Variants of a minibinder against Gluconobacter phosphoglycerate mutase

The target was phosphoglycerate mutase from Gluconobacter.

Target sequence: MKLFCFALPSLPSSKRSIFPPKGELHDMASTEPAFWPKSLPILTGRAADVAWIEAYSKCAVTVDERLRGRDYGDWCGQSLKALSPGSLSEWMTDPNFSPPSGESQKGMYVRLAEWLSDIRDAKKSVILGVDPDVVRGLVLLAMGLNAEAAGKLDILPQSWNVLSFYRTWRVQALSVPANRITSEIIFGSESDR

Starting binder sequence: MSRKRVPPVELSFDQVVRLVLAAMIEVEKIAKGGGPAEAERQLDRFERRLAEAQDGIELPEDE

Backbone model:
């Protein structure tokens, strides 16, 4: 079975060095269409992701809230420079740190591990359109790593990342830019459909 | 086939935080050197340029 993980574009607030507000929508500005396979179910983590994914995939999308990005709590909408370097450093490096009313990185990895276990046991191939941080979490968990390794891996927004399971998890593709590939490189030939 | 602008170098939020945190630390050294207002202006400039770089840059065509 395979997981085809599309790392979603950065949110407008993220580009402006602001913790994204809850429910922030993606910028619908034109980009080159990415190839999206049409024979697999598509999941995302937020209702706010659905419009962007449907516009570019031309396929219906289901929300599974376990696949949402990290909850920033009371930091939502705040500029990075309004926070202390110490607080930002803790957020980046301490897997147990939570913003007030938010989620720790460890807490996010627990719910991702549960999701990953369920999809493995169902042996169900799916497409994910999720935050780059979620893609990173799934990749690290599939490799038997945890939130402590998060700072060692970057996932490129608007990229394809492929995990496979046969007896063990394998990372088959990592941060492959969607605008520079054909469907055959990531998804195989039309005969695989 | 029309010409296209150079694709943006889009960063994940974690990458943005890492770069801004490094800039905040460097700017703090300038503030201790007697320029806290200049330090704030340099950080604002950095954040603005980081946002612009993520949106992409139009390059002039050679000739």
């Amino acid at each position: 079975m395979k997981l085809f993980c599309f790392a979603l574009p950065s949110l407008p607030s993220s580009k402006r060095s602001i913790f994204p507000p809850k429910g922030e929508l993606h910028d619908m500005a034109s980009t080159e269409p990415a190839f999206w396979p049409k024979s697999l179910p598509i999941l995302t983590g937020r209702a706010a992701d659905v419009a962007w994914i449907e516009a570019y995939s031309k396929c219906a999308v289901t929300v599974d809230e376990r696949l949402r990005g990290r909850d920033y709590g009371d930091w939502c909408g705040q500029s990075l420079k309004a926070l202390s370097p110490g607080s930002l450093s803790e957020w980046m490096t301490d897997p147990n740190f939570s913003p007030p009313s938010g989620e720790s990185q460890k807490g996010m990895y627990v719910r991702l591990a549960e999701w990953l276990s369920d999809i493995r046991d169902a042996k169900k191939s799916v497409i994910l359109g999720v935050d780059p941080d979620v893609v990173r979490g799934l990749v690290l968990l599939a490799m038997g790593l945890n939130a402590e390794a998060a700072g060692k891996l970057d996932i490129l927004p608007q990229s394809w990342n492929v995990l496979s399971f046969y007896r063990t998890w394998r990372v088959q593709a990592l941060s492959v830019p969607a605008n520079r590939i054909t469907s055959e490189i990531i998804f195989g030939s039309e005969s695989d459909r | 086939m029309s010409r296209k602008r150079v694709p943006p170098v889009e960063l994940s939020f974690d990458q943005v935080v890492r770069l801004v945190l490094a800039a905040m630390i460097e700017v703090e050294k300038i503030a201790k050197g007697g320029g806290p207002a200049e330090a704030e202006r340099q950080l604002d400039r950095f954040e603005r340029r980081l946002a612009e770089a993520q949106d992409g840059i139009e390059l002039p065509e050679d000739e």

All structures and binding effects described here were computed, and none was measured.

The first variant put methionine in place of Lys4, a binder loop residue with no lasting hold on the target. With this mutation, the binder was expected to bind about as tightly as before. Met4 also made no stable contact, which probably explains the indifference, and the starting design remained the current lead.

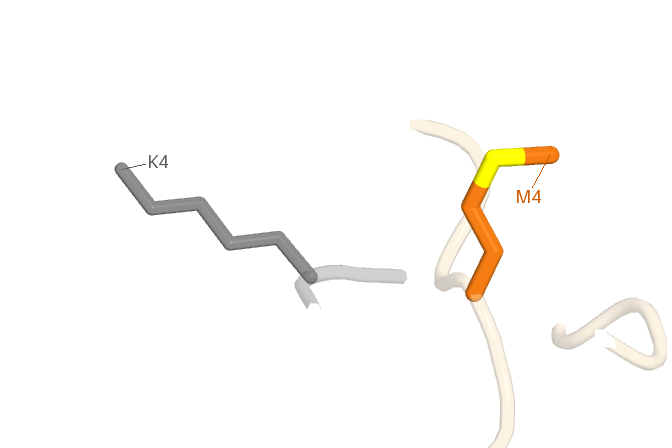
Methionine (orange) in place of Lys4 (gray), with the old binder overlaid on the new pose; target residues, blue in other close-ups, are too distant to appear. Here and below, any dashes link polar atoms that lie close in one sampled model; the text goes by what most predictions agree on, which may be fewer bonds.

Leucine in place of Met24 was paired with glutamate in place of Leu43. Met24, in the binder's first helix, lay against target Lys81, Pro85 and Leu88, and Leu43, in the second, also touched Lys81. The prediction was that the pair would make binding weaker, and it was not kept. No reliable bound arrangement emerged, so the loss could not be traced to particular contacts.

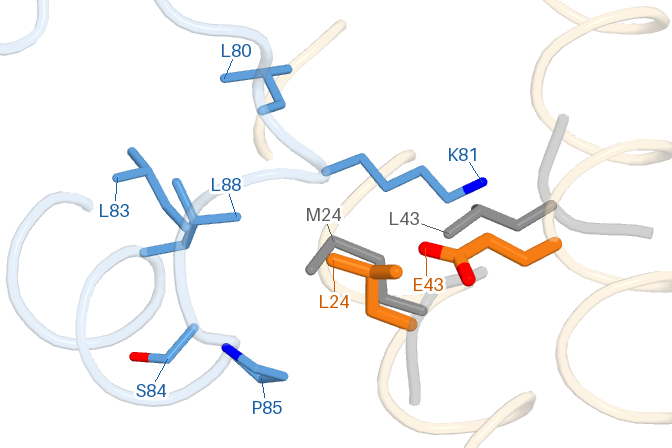
Leucine in place of Met24 and glutamate in place of Leu43, with target Lys81, Pro85 and Leu88.

Isoleucine in place of Glu47 changed a second-helix residue that formed a salt bridge with target Lys81. This mutation was expected to improve binding greatly, and the variant became the current lead. Ile47 rested against Lys81, while binder Leu43 lost its contact there. Lysine has a long hydrocarbon stem beneath its charge, and with binder Asp44 already offering a salt bridge, a nonpolar neighbor may have suited it better than another acid.

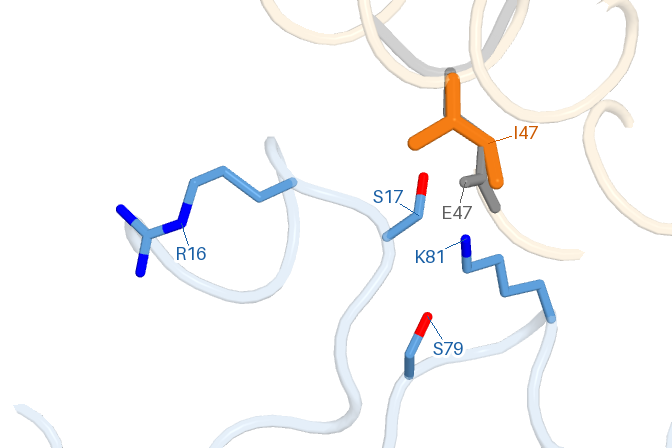
Isoleucine in place of Glu47, with target Arg16, Ser17, Ser79 and Lys81.

The next variant carried isoleucine in place of Ser12, a loop residue touching target Pro132 and Pro157, and methionine in place of Asp14, a first-helix residue salt-bridged to target Arg136. Predicted affinity fell far below that of the current lead. The binder could not be placed with confidence. Crowding near the prolines or loss of the charge pair could have been responsible.

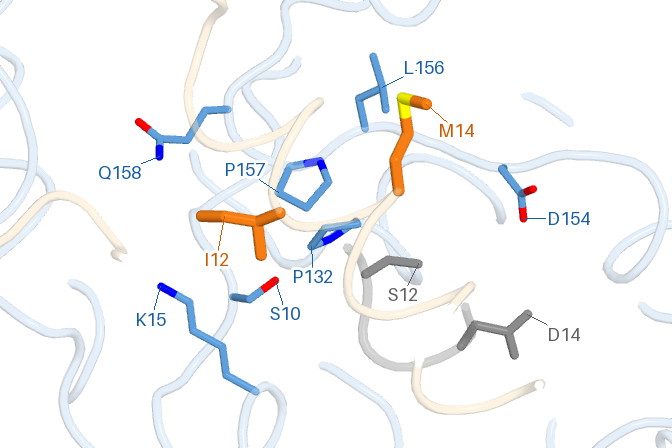
Isoleucine in place of Ser12 and methionine in place of Asp14, overlaid on the earlier pose, with target Pro132, Asp154 and Pro157.

Four mutations came together: aspartate in place of Glu10, tyrosine in place of Val20, glutamate in place of Ala37 and glutamate in place of Ile47. Binder Glu10, in a loop, touched target Pro9 and Pro157 and hydrogen-bonded to Gln158 and the Ser10 backbone. Val20 met target Leu80, Ile47 met Lys81, and Ala37 had no stable partner. Following these changes, the modelled complex showed impaired binding. Asp10 still bonded to target Ser10 and Gln158, Tyr20 reached Ser17, Leu80 and Lys81, Glu47 touched Ser17, and Glu37 stayed free. Binder Leu11, Phe13 and Met24 each lost contact with part of the site. Undoing the favorable Ile47 probably contributed.

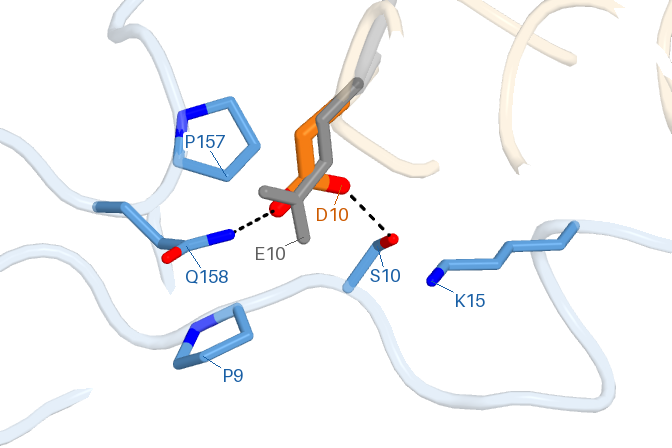
Aspartate in place of Glu10, with target Pro9, Ser10, Pro157 and Gln158.

Tyrosine in place of Leu11 accompanied isoleucine in place of Phe13. The Leu11 backbone hydrogen-bonded to target Ser10, while Phe13, in the first helix, sat among target Ser14, Ile18, Phe19, Pro20, Tyr72 and Leu80. The computed result was approximate parity with the current lead, which was retained. Tyr11 preserved the backbone bond, and Ile13 reached only Ser14 and Phe19. Binder Val17 gained contacts with target Phe19 and Leu88, perhaps offsetting the missing ring and a lost salt bridge from binder Asp55 to target Lys15.

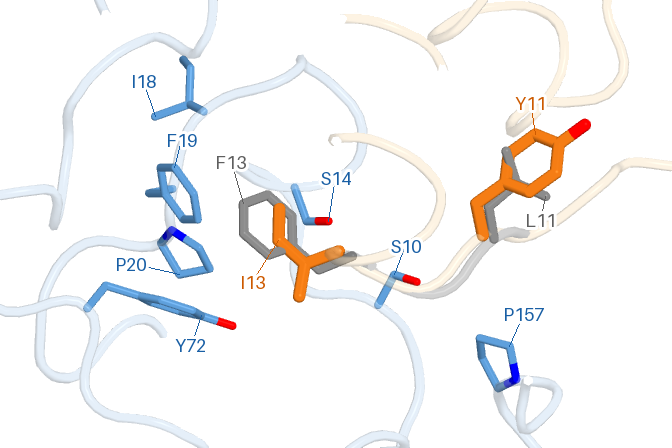
Isoleucine in place of Phe13 and tyrosine in place of Leu11, with target Ser10, Ser14, Phe19 and Tyr72.

Isoleucine in place of Glu10 was combined with aspartate in place of Gly35. Glu10 lay by target Pro9 and Pro157 and bonded to Ser10 and Gln158, whereas Gly35, in another loop, made no lasting contact. With both mutations, the binder was expected to bind more tightly, and it became the current lead. Ile10 lay against target Leu156 and Pro157, and Asp35 remained unengaged. Nonpolar packing was a plausible source of the gain, although neither mutation was tested alone.

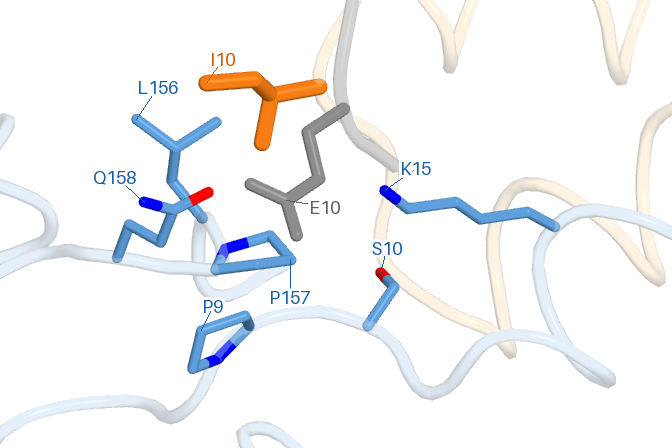
Isoleucine in place of Glu10, with target Ser10, Leu156, Pro157 and Gln158.

Another variant put threonine in place of Ile10, tyrosine in place of Phe13, phenylalanine in place of Leu21 and glutamate in place of Asp44. On the target, Ile10 touched Leu156 and Pro157, Phe13 occupied the pocket around Phe19 and Trp91, Leu21 met Pro85, Leu88 and Ser89, and Asp44 paired with Lys81. On this prediction, the set would make binding much weaker. No dependable pose was found. Larger side chains at binder positions 13 and 21 may have fitted poorly, but no contacts were available to confirm this.

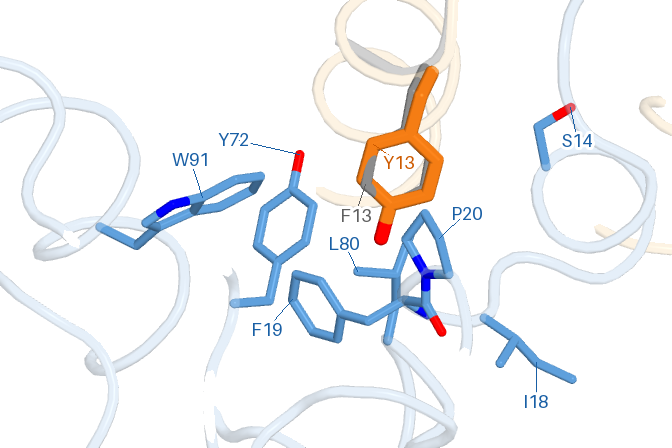
Tyrosine in place of Phe13, with target Ile18, Phe19, Tyr72 and Trp91.

Methionine in place of Arg18 came with glutamate in place of Asp44. Arg18, in the first helix, touched target Met92 and formed a salt bridge with Asp154, while Asp44 paired with target Lys81. The mutations were expected to weaken binding. Glu44 kept its salt bridge, but Met18 only grazed Met92, and binder Ile47 lost target Ser17. Removal of the positive charge facing Asp154 seemed the likelier cause.

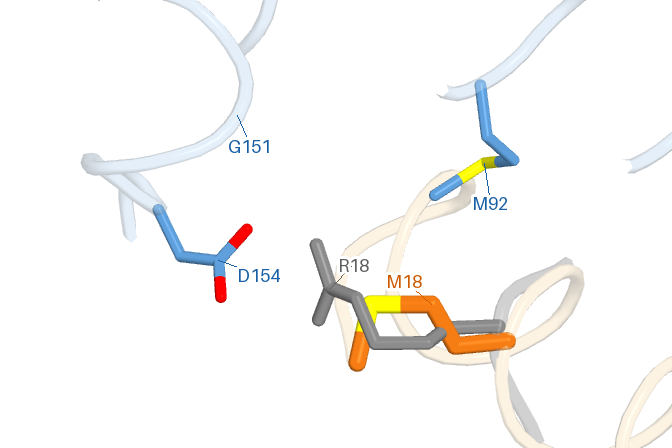
Methionine in place of Arg18, with target Met92, Gly151 and Asp154.

Asparagine in place of Asp14 was tested with isoleucine in place of Val17. Asp14 touched target Met92 and paired with Arg136, but lay near the similarly charged Asp133; Val17 contacted target Leu80, Trp91 and Met92. Predicted affinity roughly matched that of the current lead, and neither mutation was kept. Asn14 made only glancing contacts, while Ile17 added target Phe19. Neutralizing position 14 removed both an attraction and a repulsion, which may have cancelled.

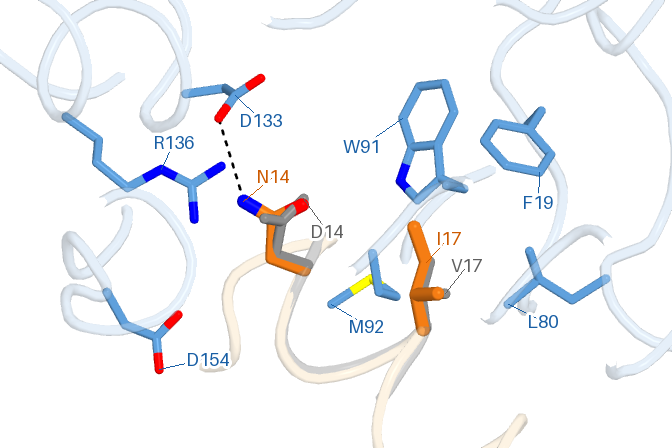
Isoleucine in place of Val17 and asparagine in place of Asp14, with target Phe19, Trp91, Asp133 and Arg136.

Arginine in place of Ser12 altered a small loop residue that rested on target Pro157. Following this mutation, the modelled complex showed poorer binding. Arg12 kept that contact and formed a salt bridge with target Asp154, but binder Arg18 lost its own bridge to that residue, and binder Gln15 no longer touched it. The new arginine appeared to compete for a partner that was already well served.

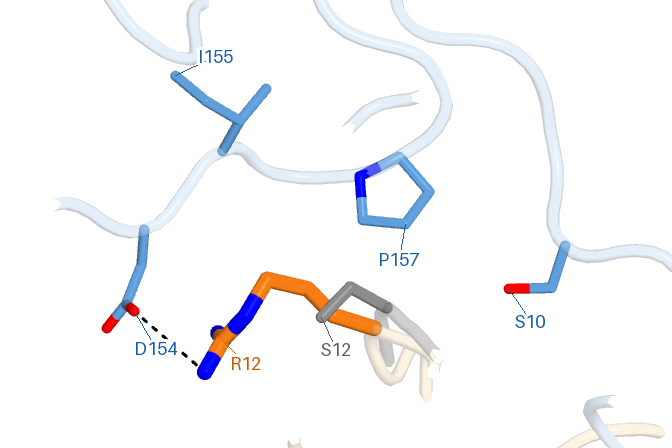
Arginine in place of Ser12, with target Ser10, Asp154, Ile155 and Pro157.

The next set comprised threonine in place of Ile10, glycine in place of Phe13, asparagine in place of Asp14 and isoleucine in place of Val16. The old residues contacted, respectively, target Leu156 and Pro157, the Phe19 pocket, Met92 and Arg136, and Ser17. The computed result was a large loss relative to the current lead, with no trustworthy bound structure. Glycine would leave the pocket empty and tends to destabilize helices, making it a reasonable suspect, though its effect was not isolated.

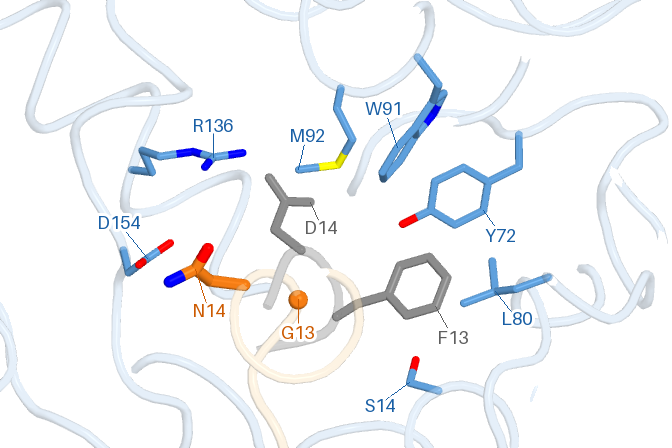
Glycine in place of Phe13 and asparagine in place of Asp14, overlaid on the earlier pose, with target Tyr72, Trp91, Met92 and Arg136.

Phenylalanine in place of Ile10 was joined by tyrosine in place of Phe13, arginine in place of Gln15 and alanine in place of Leu21. On the target, Ile10 met Leu156 and Pro157, Phe13 the Phe19 pocket, Gln15 Asp154, and Leu21 Pro85, Leu88 and Ser89. With these mutations, the binder was expected to bind far less tightly. Phe10 added target Gln158, and Tyr13 hydrogen-bonded to the backbone of target Ile18 and Phe19. However, Arg15 scarcely reached Asp154, binder Arg18 lost its salt bridge, and Ala21 touched only target Leu88 and Met92. The new hydrogen bonds apparently could not make up for the lost packing and charge pairing.

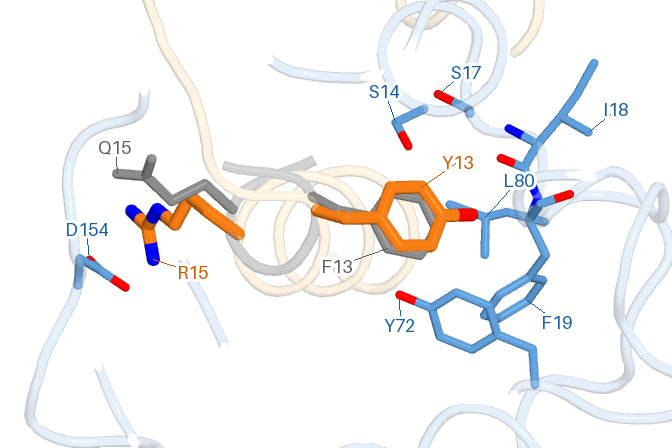
Tyrosine in place of Phe13 and arginine in place of Gln15, with target Ile18, Phe19, Tyr72 and Asp154.

Tryptophan was introduced in place of both Leu21, which lay against target Pro85, Leu88 and Ser89, and Ala51, a second-helix residue touching target Arg16. The prediction was that this would make binding far weaker. Trp21 instead contacted target Met92 and Thr93, and Trp51 met Leu80 and Lys81. This change of partners suggested that the bulky rings could not be accommodated without shifting the binder.

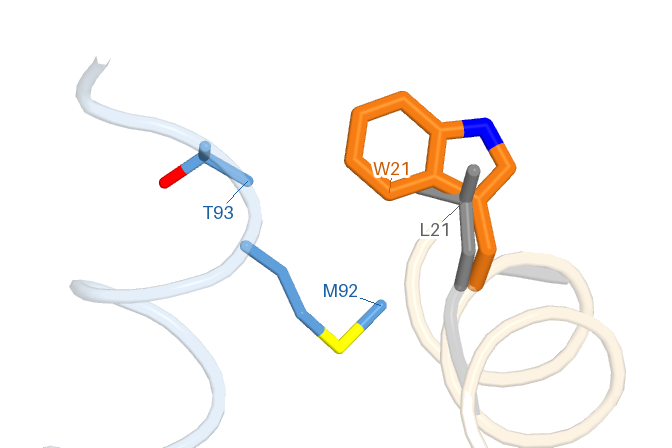
Tryptophan in place of Leu21, with the old binder overlaid on the new pose beside target Met92 and Thr93.

Proline in place of Leu11 changed the loop residue whose backbone bonded to target Ser10. The mutation was expected to weaken binding. The hydrogen bond survived, but neighboring binder Ile10 lost target Leu156. Proline restricts backbone geometry and may have held the loop in a less suitable shape.

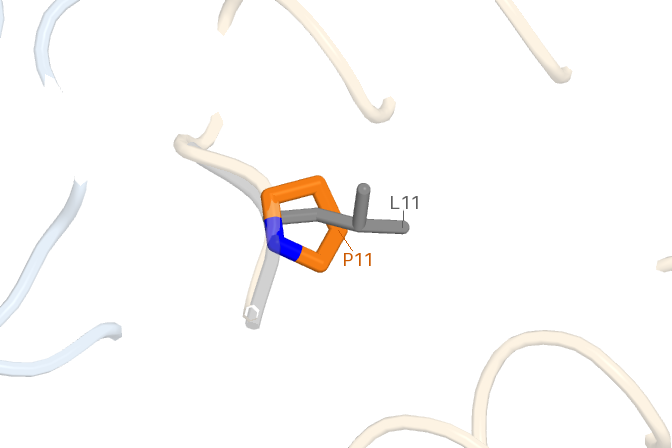
Proline in place of Leu11, with no target residue near enough to be drawn.

A further variant carried glutamate in place of Ile10, proline in place of Asp14, alanine in place of Glu52 and proline in place of Glu61. Ile10 touched target Leu156 and Pro157, and Asp14 lay by target Met92, Asp133 and Arg136; binder Glu52 and Glu61 had no stable partners. Predicted affinity increased, and this variant became the current lead. Glu10 retained the packing and hydrogen-bonded to target Gln158, Pro14 rested on Arg136, and binder Ser12 regained target Pro132. Ala52 and Pro61 remained unengaged. Proline is often tolerated in a helix's first turn and may have relieved repulsion from Asp133, but no single mutation could be credited.

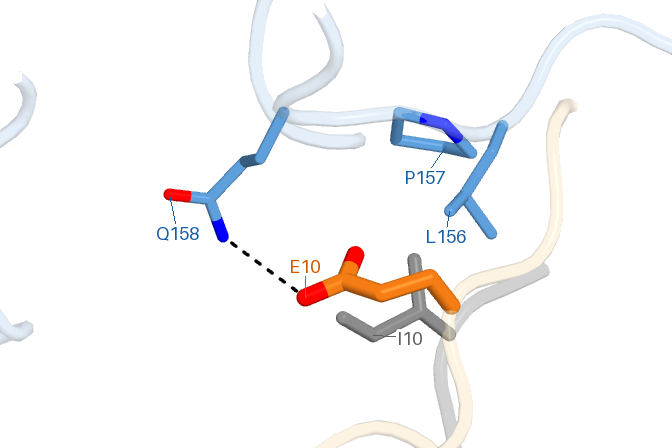
Glutamate in place of Ile10, with target Leu156, Pro157 and Gln158.

Valine in place of Glu10 was combined with lysine in place of Val17, glutamate in place of Met24 and phenylalanine in place of Leu43. On the target, Glu10 engaged Leu156, Pro157 and Gln158; Val17 met Leu80, Trp91 and Met92; Met24 met Lys81, Pro85 and Leu88; and Leu43 brushed Lys81. Following these mutations, the modelled complex showed severely impaired binding, and its arrangement was uncertain. Charges at binder positions 17 and 24 would face a largely nonpolar surface, where shedding water was probably costly.

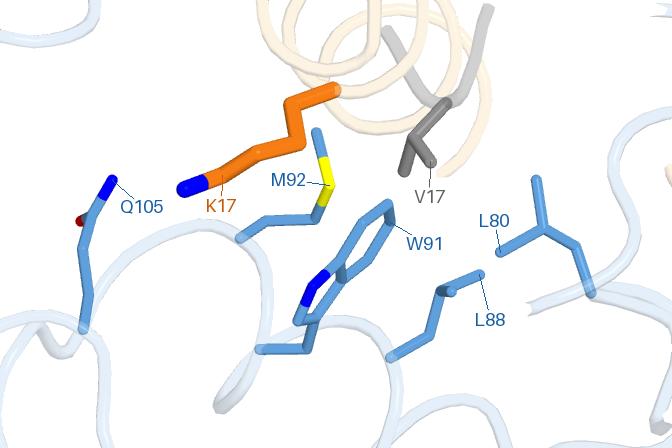
Lysine in place of Val17, with target Leu80, Leu88, Trp91 and Met92.

Arginine in place of Glu10 reversed the charge of a residue that touched target Leu156 and Pro157 and bonded to Gln158. The computed result was near parity with the current lead, which was retained. Arg10 kept the packing and hydrogen-bonded to the backbone of target Pro157 and Gln158, suggesting that the sign of the charge mattered little here.

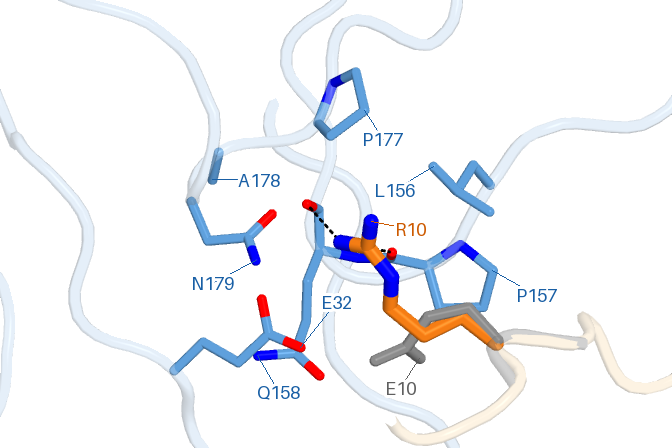
Arginine in place of Glu10, with target Glu32, Leu156, Pro157 and Gln158.

The best design overall carried proline in place of Asp14, aspartate in place of Gly35, isoleucine in place of Glu47, alanine in place of Glu52 and proline in place of Glu61, with position 10 back at its original glutamate. It was predicted to bind far better than the starting design, and its interface was modelled with confidence.

Final binder sequence: MSRKRVPPVELSFPQVVRLVLAAMIEVEKIAKGGDPAEAERQLDRFIRRLAAAQDGIELPPDE

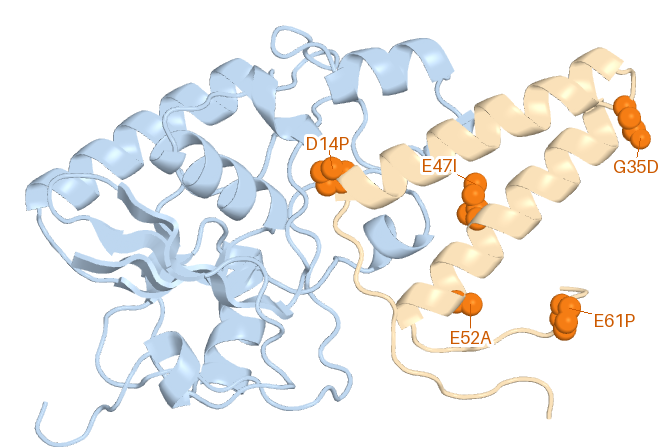
The final complex, with the target pale blue, the binder pale orange and side chains that differ from the start as orange spheres.

Taken together, the predictions favored a nonpolar face on the binder's first helix: Phe13 in the target pocket around Phe19 and Tyr72, and Val17, Val20, Leu21 and Met24 along target Leu80, Pro85, Leu88, Trp91 and Met92. Isoleucine appeared tolerable at binder positions 13 and 17. At target Lys81 they favored nonpolar Ile47, the clearest single gain, alongside an acid at binder position 44. They also favored binder Arg18 paired with target Asp154, a small residue at position 12 and, in combination with other changes, proline at 14. Binder position 10 accepted varied side chains that lay against target Leu156 and Pro157. The predictions disfavored proline at 11 and a competing arginine at 12. On the less certain evidence of combined mutations, they also argued against charges at 17 and 24, glycine or tyrosine at 13, and either aromatic bulk or alanine at 21.